Refining a nanobody against a hemerythrin domain

The target is a hemerythrin domain-containing protein from Aquisalimonas lutea, and the sequence used here may be just one domain of it. The site is an almost entirely helical surface that mixes aromatic, small and charged side chains. The binder is a nanobody of 121 residues, with three binding loops called CDR1, CDR2 and CDR3. Every structure and every effect on binding here is a computed prediction, not a measurement.

Target sequence: MNTTTLDRLRRDHRNLERLLSLLEEQLDVLERGMTPDFTGMASVVDCLTNDPARYHHPLEDLLLARLERRHPPSAEAIGHRRYQQERLAARGRVLLDRLRDVSAGQLVSRAQLLELGAAYCRAYRTHLRYEEAAVFPQLSAHLTPGDWLEQVTRFHWRRDTPTPAPPEQPPVVPSRFPTDRHAAAAADDGHCPLCAAS

Starting nanobody: QVQLVESGGGLVQAGGSLRLSCAASGFTGSIVTMHWYRQAPGKEREWVAAIFARSGNTHYADSVKGRFTISRDNAKNTVYLQMNSLKPEDTAVYYCNVFINEDDDDLAEYWGQGTQVTVSA

A model of the two together, with the target as the first chain:
């Protein structure tokens, strides 16, 4: 069993949760009738929707493909995960479009933004929990140490072919909102301004 | 107001058996998966078993495979854990965990409060 790889996947989830918290803070500003940072919200939603597909999902997908071969009944959990991801991507695009519309000066219902944002954050947090509750334990139960090593090696081989290596340090979400209380290491790896170490 | 009520915990000698129950109520929509977790003192919570409500497919941690059986009664919205051949290392608080597709097709996660299982040598 390779606990280091699973710890990396859990760490990616914690960083996604930090991004969700930033978005929720701005939704709270909006709910109180004040003006949030709509451009910052759009940047966070863009990261949440698009960045995992580059750095988090490819490793998961390799592991899950091996899991399904080792333990075919796991296909059910993997299928539910895929459905959730498709729904999150669709919700993220809708929310991002509305946030960009507001930033461009268009009238968008405050109530609609609050509902879309809250539903997106809730669905996202539950999806991360579903992976940790229904999927990751099956990886631990059914993959051999050789399976873990092989898939991690394949993941890095794919990334070395014209794609930059992932950041070394744990992801640290920089504050792009007025509520910054402490300096956080800036996430500036060139992929997402808020997800540098992912 | 979703409620998960665990029952069936207690004290048992090694080699004995217990049956845990978790009844889910107060929800709309449908249960997707039901799980048992456990947490021993000073250790992290660990997954024990899962059952998918529609298919009935089951999954087990290696440490309990062959000794524990997860099952469900969909009419009662209840999941069970039959624990046989209990060992002192099975001593833990056992938690029920469920994922429910609510009416808007949004997935929601719920936890029970836990039930203590103590296995004496």
């Amino acid at each position: 069993m390779n606990t280091t790889t699973l710890d990396r996947l859990r760490r990616d989830h914690r960083n996604l949760e930090r991004l969700l918290s930033l978005l929720e803070e701005q939704l709270d500003v909006l709910e109180r009738g004040m003006t949030p940072d709509f451009t910052g919200m759009a940047s966070v939603v863009d990261c949440l929707t698009n960045d995992p597909a580059r750095y988090h999902h490819p490793l998961e997908d390799l592991l899950l493909a091996r899991l399904e071969r080792r333990h075919p009944p796991s296909a059910e959990a993997i299928g539910h995960r895929r459905y959730q991801q498709e729904r999150l991507a669709a919700r993220g695009r809708v929310l991002l479009d509305r946030l960009r519309d507001v930033s461009a000066g268009q009238l968008v219902s405050r109530a609609q933004l609050l509902e879309l944002g809250a539903a997106y954050c809730r669905a996202y947090r539950t999806h991360l929990r579903y992976e940790e509750a229904a999927v990751f334990p099956q990886l631990s139960a059914h993959l051999t140490p050789g399976d873990w090593l092989e898939q991690v090696t394949r993941f890095h081989w794919r990334r070395d072919t014209p794609t930059p290596a992932p950041p070394e340090q744990p992801p640290v979400v920089p504050s792009r909102f007025p509520t910054d209380r402490h300096a956080a290491a800036a996430a500036d790896d060139g992929h997402c301004p808020l997800c540098a170490a992912s | 107001q979703v409620q998960l009520v665990e029952s069936g915990g207690g004290l048992v000698q090694a080699g004995g058996s217990l049956r845990l129950s978790c009844a889910a109520s107060g929800f709309t929509g449908s249960i997707v998966t039901m799980h048992w977790y456990r947490q021993a003192p000073g250790k992290e919570r660990e997954w024990v078993a899962a059952i998918f409500a529609r298919s009935g497919n089951t999954h087990y941690a290696d440490s309990v495979k062959g000794r524990f059986t997860i099952s469900r009664d969909n009419a009662k919205n209840t999941v069970y854990l039959q624990m046989n051949s209990l060992k002192p290392e099975d001593t833990a608080v056992y938690y029920c965990n469920v994922f429910i597709n609510e009416d808007d097709d949004d997935l929601a996660e719920y936890w029970g409060q836990g039930t203590q299982v103590t296995v004496s040598a």

Residues are numbered sequentially along each chain, not by an antibody scheme. At the start, the binder's CDR3 lies across target Y83, Q84, R87, R91, T126, R129, Y130 and A133. CDR2 meets target E76, A77 and Q138, while CDR1 reaches target H80, A133 and A134. Each round makes substitutions in the best design so far and is compared with it.

The first round makes A108Q and E109L in CDR3. Relative to the starting design, the pair is predicted to bind far worse. Binder E109 lies along target R129 and forms a salt bridge with it, whereas leucine keeps the contact but has no charge to offer. Binder A108 only grazes target T126, and the longer glutamine reaches target R122. The lost salt bridge is a plausible cause, though the substitutions cannot be separated.

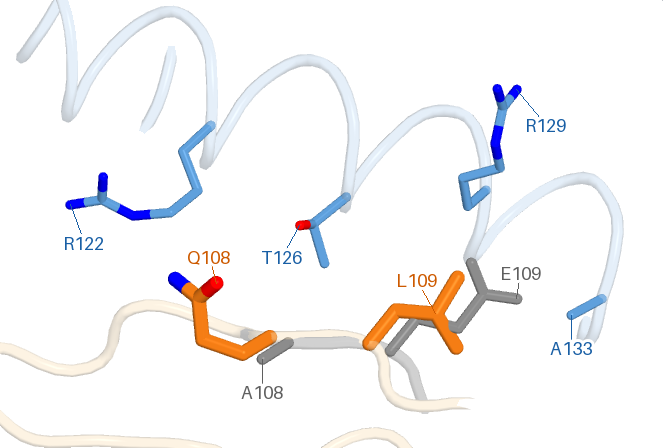
E109L and A108Q near target R122, T126, R129 and A133, with old side chains in gray, new ones in orange and target residues in blue. The close-ups each come from a single predicted structure, whose polar contacts are dashed; the discussion ignores those that don't recur across predictions.

Next comes L107K, also in CDR3, which appears to compromise predicted binding severely. Binder L107 nestles against target Q84, T126 and Y130. With lysine the binder has no reliable placement, so its new contacts are unknown. A reasonable inference is that this spot suits a nonpolar side chain, since tucking a charge into it costs favorable interactions with water.

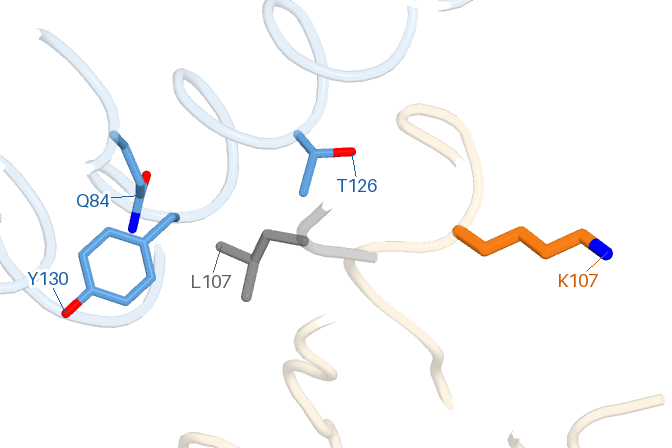
L107K laid onto the earlier design's pose, with target Q84, T126 and Y130.

With T33V in CDR1 and D105G in CDR3, the binder may well hold the target more avidly, as modelled. Binder T33 just brushes target Y130, and valine, similar in shape but nonpolar, brushes both Y130 and A134. Binder D105 hydrogen bonds to target Y83, while the glycine uses its backbone to bond to target R87. Glycine permits backbone angles that other residues resist, which may help the loop settle. This round cannot divide the credit, and both substitutions are carried forward.

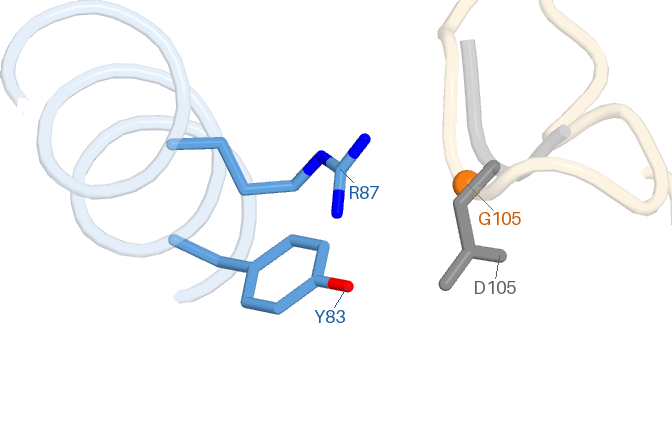
D105G with target Y83 and R87.

The following round pairs F52L in CDR2 with D104G in CDR3, and the variant is expected to bind worse than the best design so far. Binder F52 covers target E76 and A77, but the smaller leucine keeps only E76. Position 104 bonds to target R87 through its backbone either way. Elsewhere, binder V33 closes on target Y130 and the backbone of binder R54 bonds to target E76, evidently without compensating. The cost could lie in the missing ring, the missing negative charge or both.

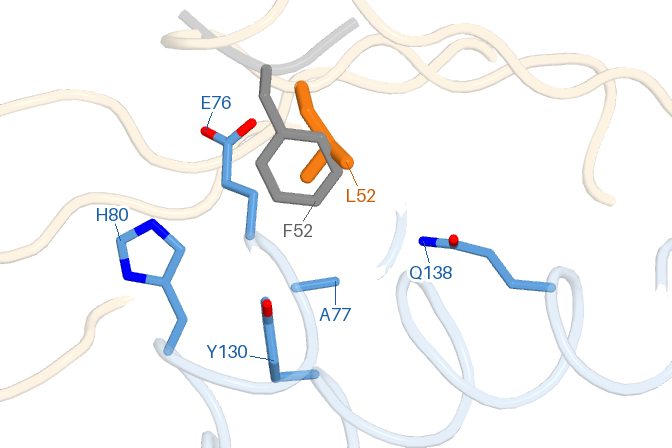
F52L with target E76, A77, H80, Y130 and Q138.

R54K in CDR2 and N101F in CDR3 together appear to boost predicted binding. Binder R54 has no consistent partner, and lysine makes only light contact with target E76. The change at 101 is larger: asparagine hydrogen bonds to target Q84, whereas phenylalanine rests against target H80 and Y83. Setting a ring among other rings buries nonpolar surface and could explain the gain, although neither substitution is tested alone. Both are kept.

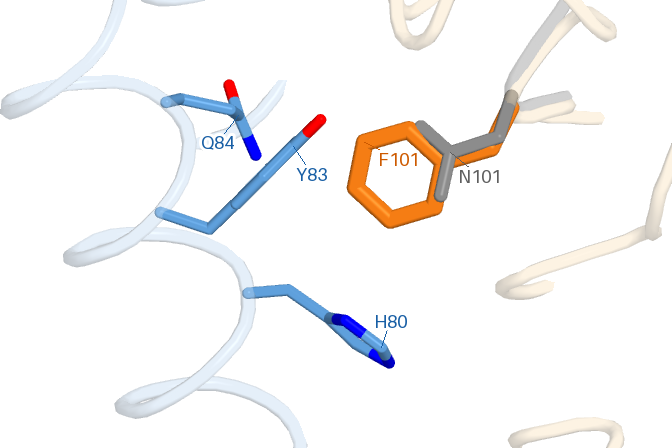
N101F with target H80, Y83 and Q84.

With S55Q in CDR2 and F99V in CDR3, the binder is predicted to bind far less avidly. Binder S55 hydrogen bonds to target E76 through both backbone and side chain, and binder F99 spans target T126, R129, Y130 and A133. The variant cannot be placed with any certainty. Glutamine may be too long to copy serine's bonding, and valine too small to replace the ring, but this round does not say which matters.

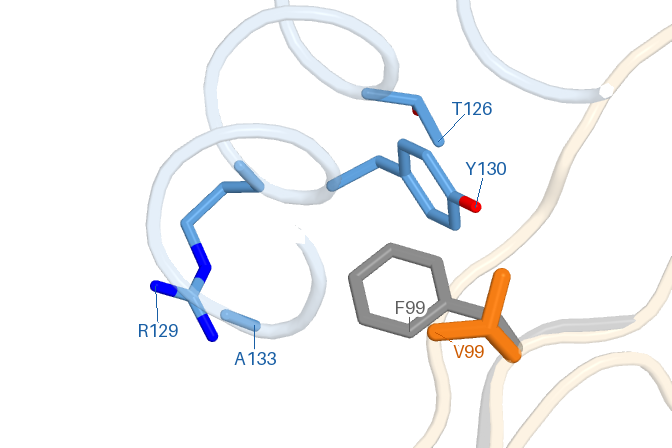
F99V laid onto the earlier design's pose, with target T126, R129, Y130 and A133.

Then come D104R and E109D in CDR3, which in the prediction bind far worse than the best design so far. Arginine at 104 retains the backbone bond to target R87, and aspartate at 109 retains the salt bridge to target R129. Farther away, binder H35 loses its hydrogen bond to the backbone of target A133, and binder S55 loses its backbone bond to target E76. The preserved local contacts do not explain the drop. Perhaps a positive charge is unwelcome beside R87, or the shorter acid pulls the binder out of position.

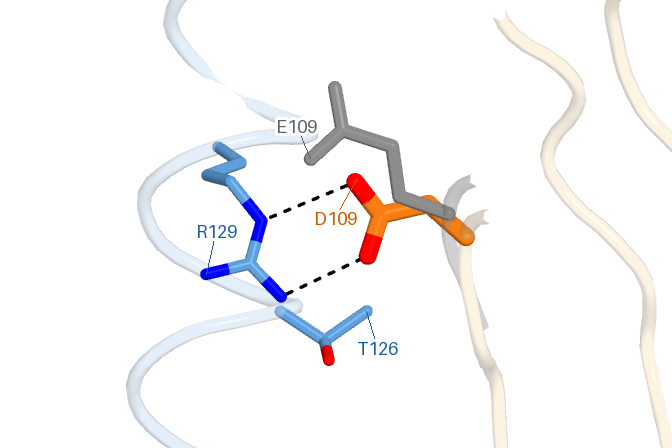
E109D with target T126 and R129.

F99Y, made alone, appears to weaken computed binding greatly. Tyrosine keeps phenylalanine's contacts with target T126 and Y130 and adds a hydrogen bond to the Y130 backbone, while binder V33 also settles against Y130. However, the ring no longer lies against target R129 and A133. Accommodating the hydroxyl seems to shift it, so a new hydrogen bond need not repay the fit it disturbs.

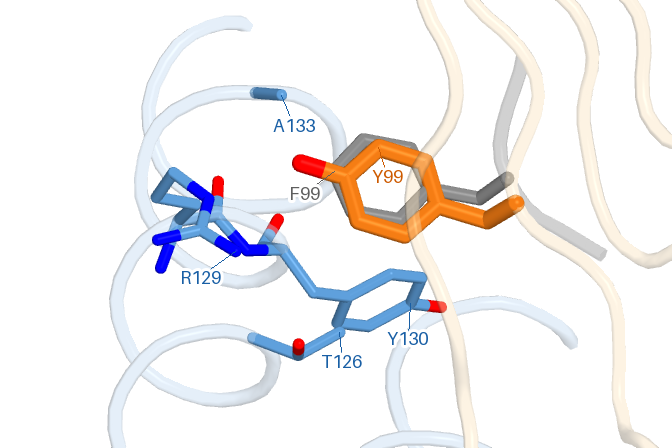
F99Y with target T126, R129, Y130 and A133.

With F99V by itself, the binder is expected to hold the target far less avidly. Of the broad patch that phenylalanine covers, valine merely grazes target Y130. Binder V33 and framework residue W47 gain contacts with target Y130 and A133 respectively, but binder H35 loses its bond to A133 and binder L107 leaves target T126. The ring therefore seems to support its neighbors as well. F99V is enough to cause a large drop, which leaves the effect of S55Q unknown.

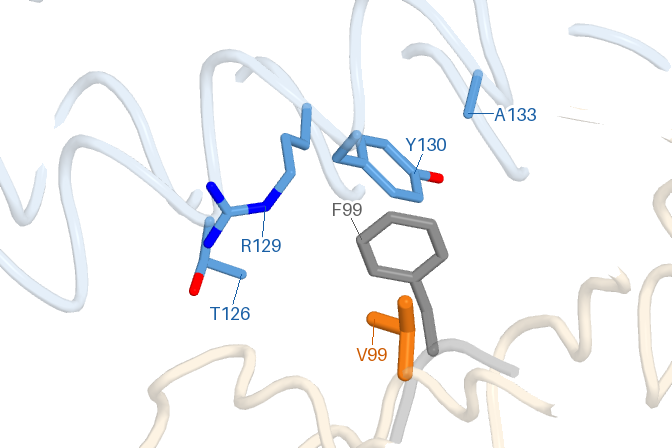
F99V with target T126, R129, Y130 and A133.

G105D restores the original aspartate, and relative to the best design so far it is predicted to bind worse. In this design the backbone of binder G105 bonds to target Y83, whereas aspartate only skims target Y83 and R87. This isolates one half of the earlier pair and supports a real contribution from glycine, while saying nothing about T33V.

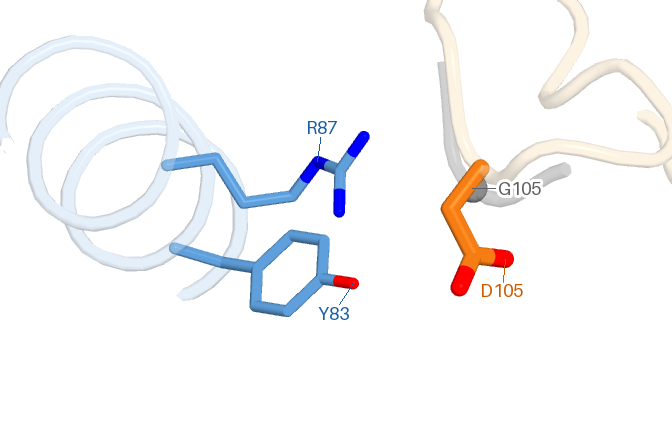
G105D with target Y83 and R87.

N57D in CDR2 appears to strengthen modelled binding. Binder N57 rests against target P73. Aspartate keeps that contact, reaches the target's loop residue H71 and hydrogen bonds to it, and binder F52 gains contact with target Q138. The two side chains are nearly the same size, so the likely advantage is that a carboxylate accepts a hydrogen bond from histidine more strongly than an amide does. N57D is carried forward.

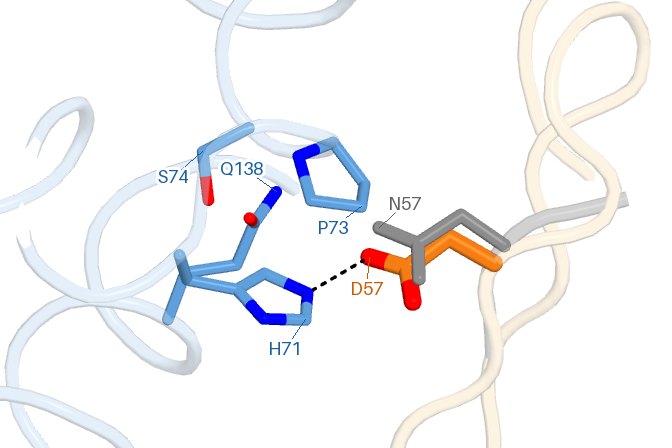
N57D with target H71, P73, S74 and Q138.

With F99M and D104Q in CDR3, the predicted grip on the target is far weaker. Methionine reaches target R129 and Y130 but gives up T126 and A133. Glutamine keeps the backbone bond to target R87 and adds a hydrogen bond to target R91. Binder V33, H35 and W47 pick up contacts, but hydrogen bonds from binder H35 to target A133 and from framework Y37 to target R129 disappear, as does binder F52's contact with target Q138. A flexible chain may be a poor stand-in for a flat ring, though D104Q could share the blame.

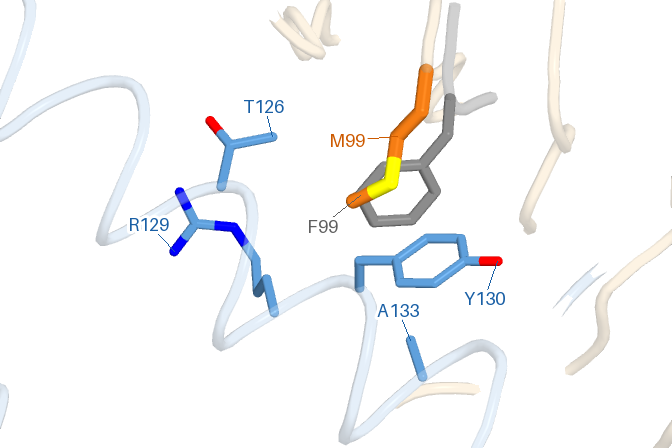
F99M with target T126, R129, Y130 and A133.

F99W with L107H is predicted to bind far worse than the best design so far. Tryptophan touches the same target residues as phenylalanine. Histidine keeps target Q84 and Y130 and hydrogen bonds to the latter, but loses T126. Elsewhere, binder V32, D57 and H59 part from target H80, P73 and Q138 respectively. The bulkier ring may lever the binder away, or histidine may be too polar for its place.

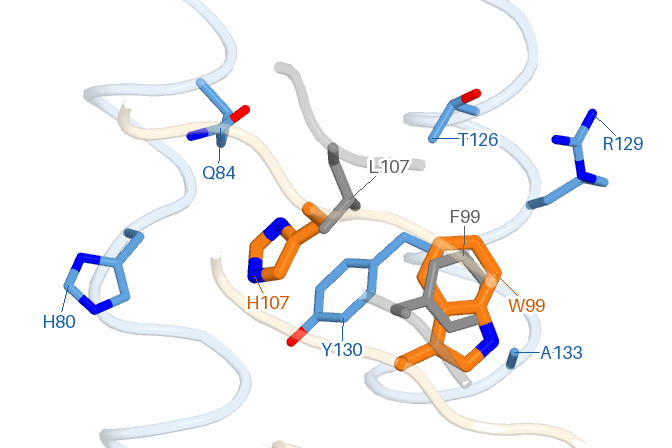
F99W and L107H with target H80, Q84, T126, R129, Y130 and A133.

F52I and F99P together appear to undermine computed binding badly. Binder F52 by now covers target E76, A77, A134 and Q138, and F99 holds its usual patch. In the variant the binder sits differently, with isoleucine against target L149 and T153 and proline against target E150. Removing both rings, while proline constrains the backbone, plausibly leaves too little to hold the original pose.

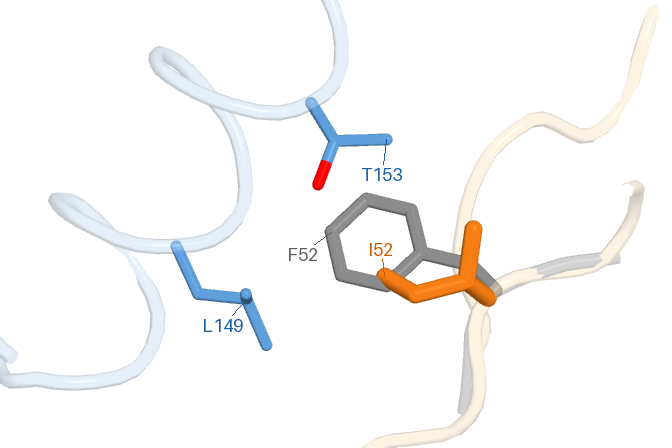
F52I with target L149 and T153, the old binder laid onto the new pose.

With G105D, now in the design carrying N57D, the binder is expected to bind less avidly. Glycine's backbone bond to target R87 gives way to an aspartate that lies against target Y83 and hydrogen bonds to it, and binder F52 loses target Q138. Aspartate thus trails glycine whether or not it bonds to Y83, suggesting that the loop's backbone matters more here than a side-chain contact.

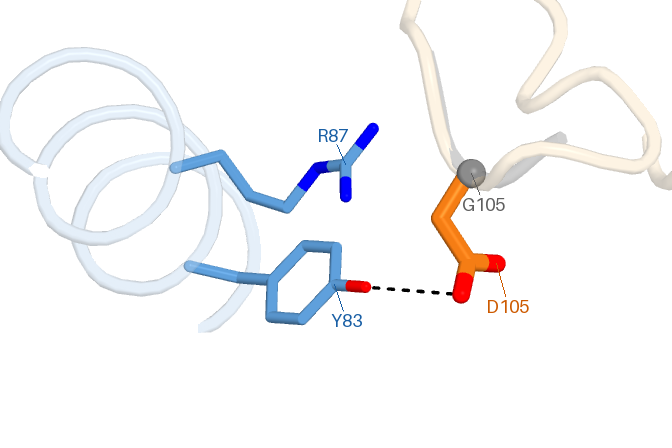
G105D with target Y83 and R87.

The best design overall carries T33V, R54K, N57D, N101F and D105G. It is predicted to bind far better than the start, and its interface is modelled with confidence.

Final nanobody: QVQLVESGGGLVQAGGSLRLSCAASGFTGSIVVMHWYRQAPGKEREWVAAIFAKSGDTHYADSVKGRFTISRDNAKNTVYLQMNSLKPEDTAVYYCNVFIFEDDGDLAEYWGQGTQVTVSA

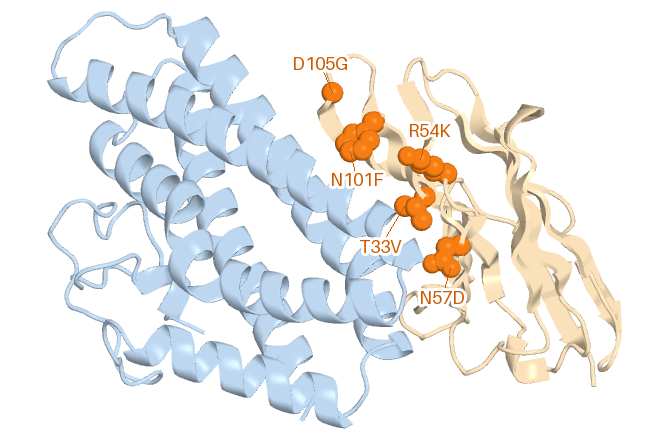
The whole final complex, with the target in pale blue, the binder in pale orange and side chains that differ from the start as orange spheres.

The predictions favor a binder built around phenylalanine at 99, set against target T126, R129, Y130 and A133, with nonpolar leucine beside it at 107. They favor glycine at 105, near target Y83 and R87, and aspartate at 57, facing target H71. Phenylalanines at 52, over target E76 and A77, and at 101, against target H80 and Y83, also look useful, though that evidence comes from paired substitutions. The modelled polar support comes from binder E109 and Y37 at target R129, binder D106 at target R87 and R91, binder S55 at target E76 and binder H35 at target A133. The predictions argue against shrinking the ring at 99 or giving it a hydroxyl, putting lysine at 107 and restoring aspartate at 105. Less certainly, they also discourage replacing the acids at 104 and 109.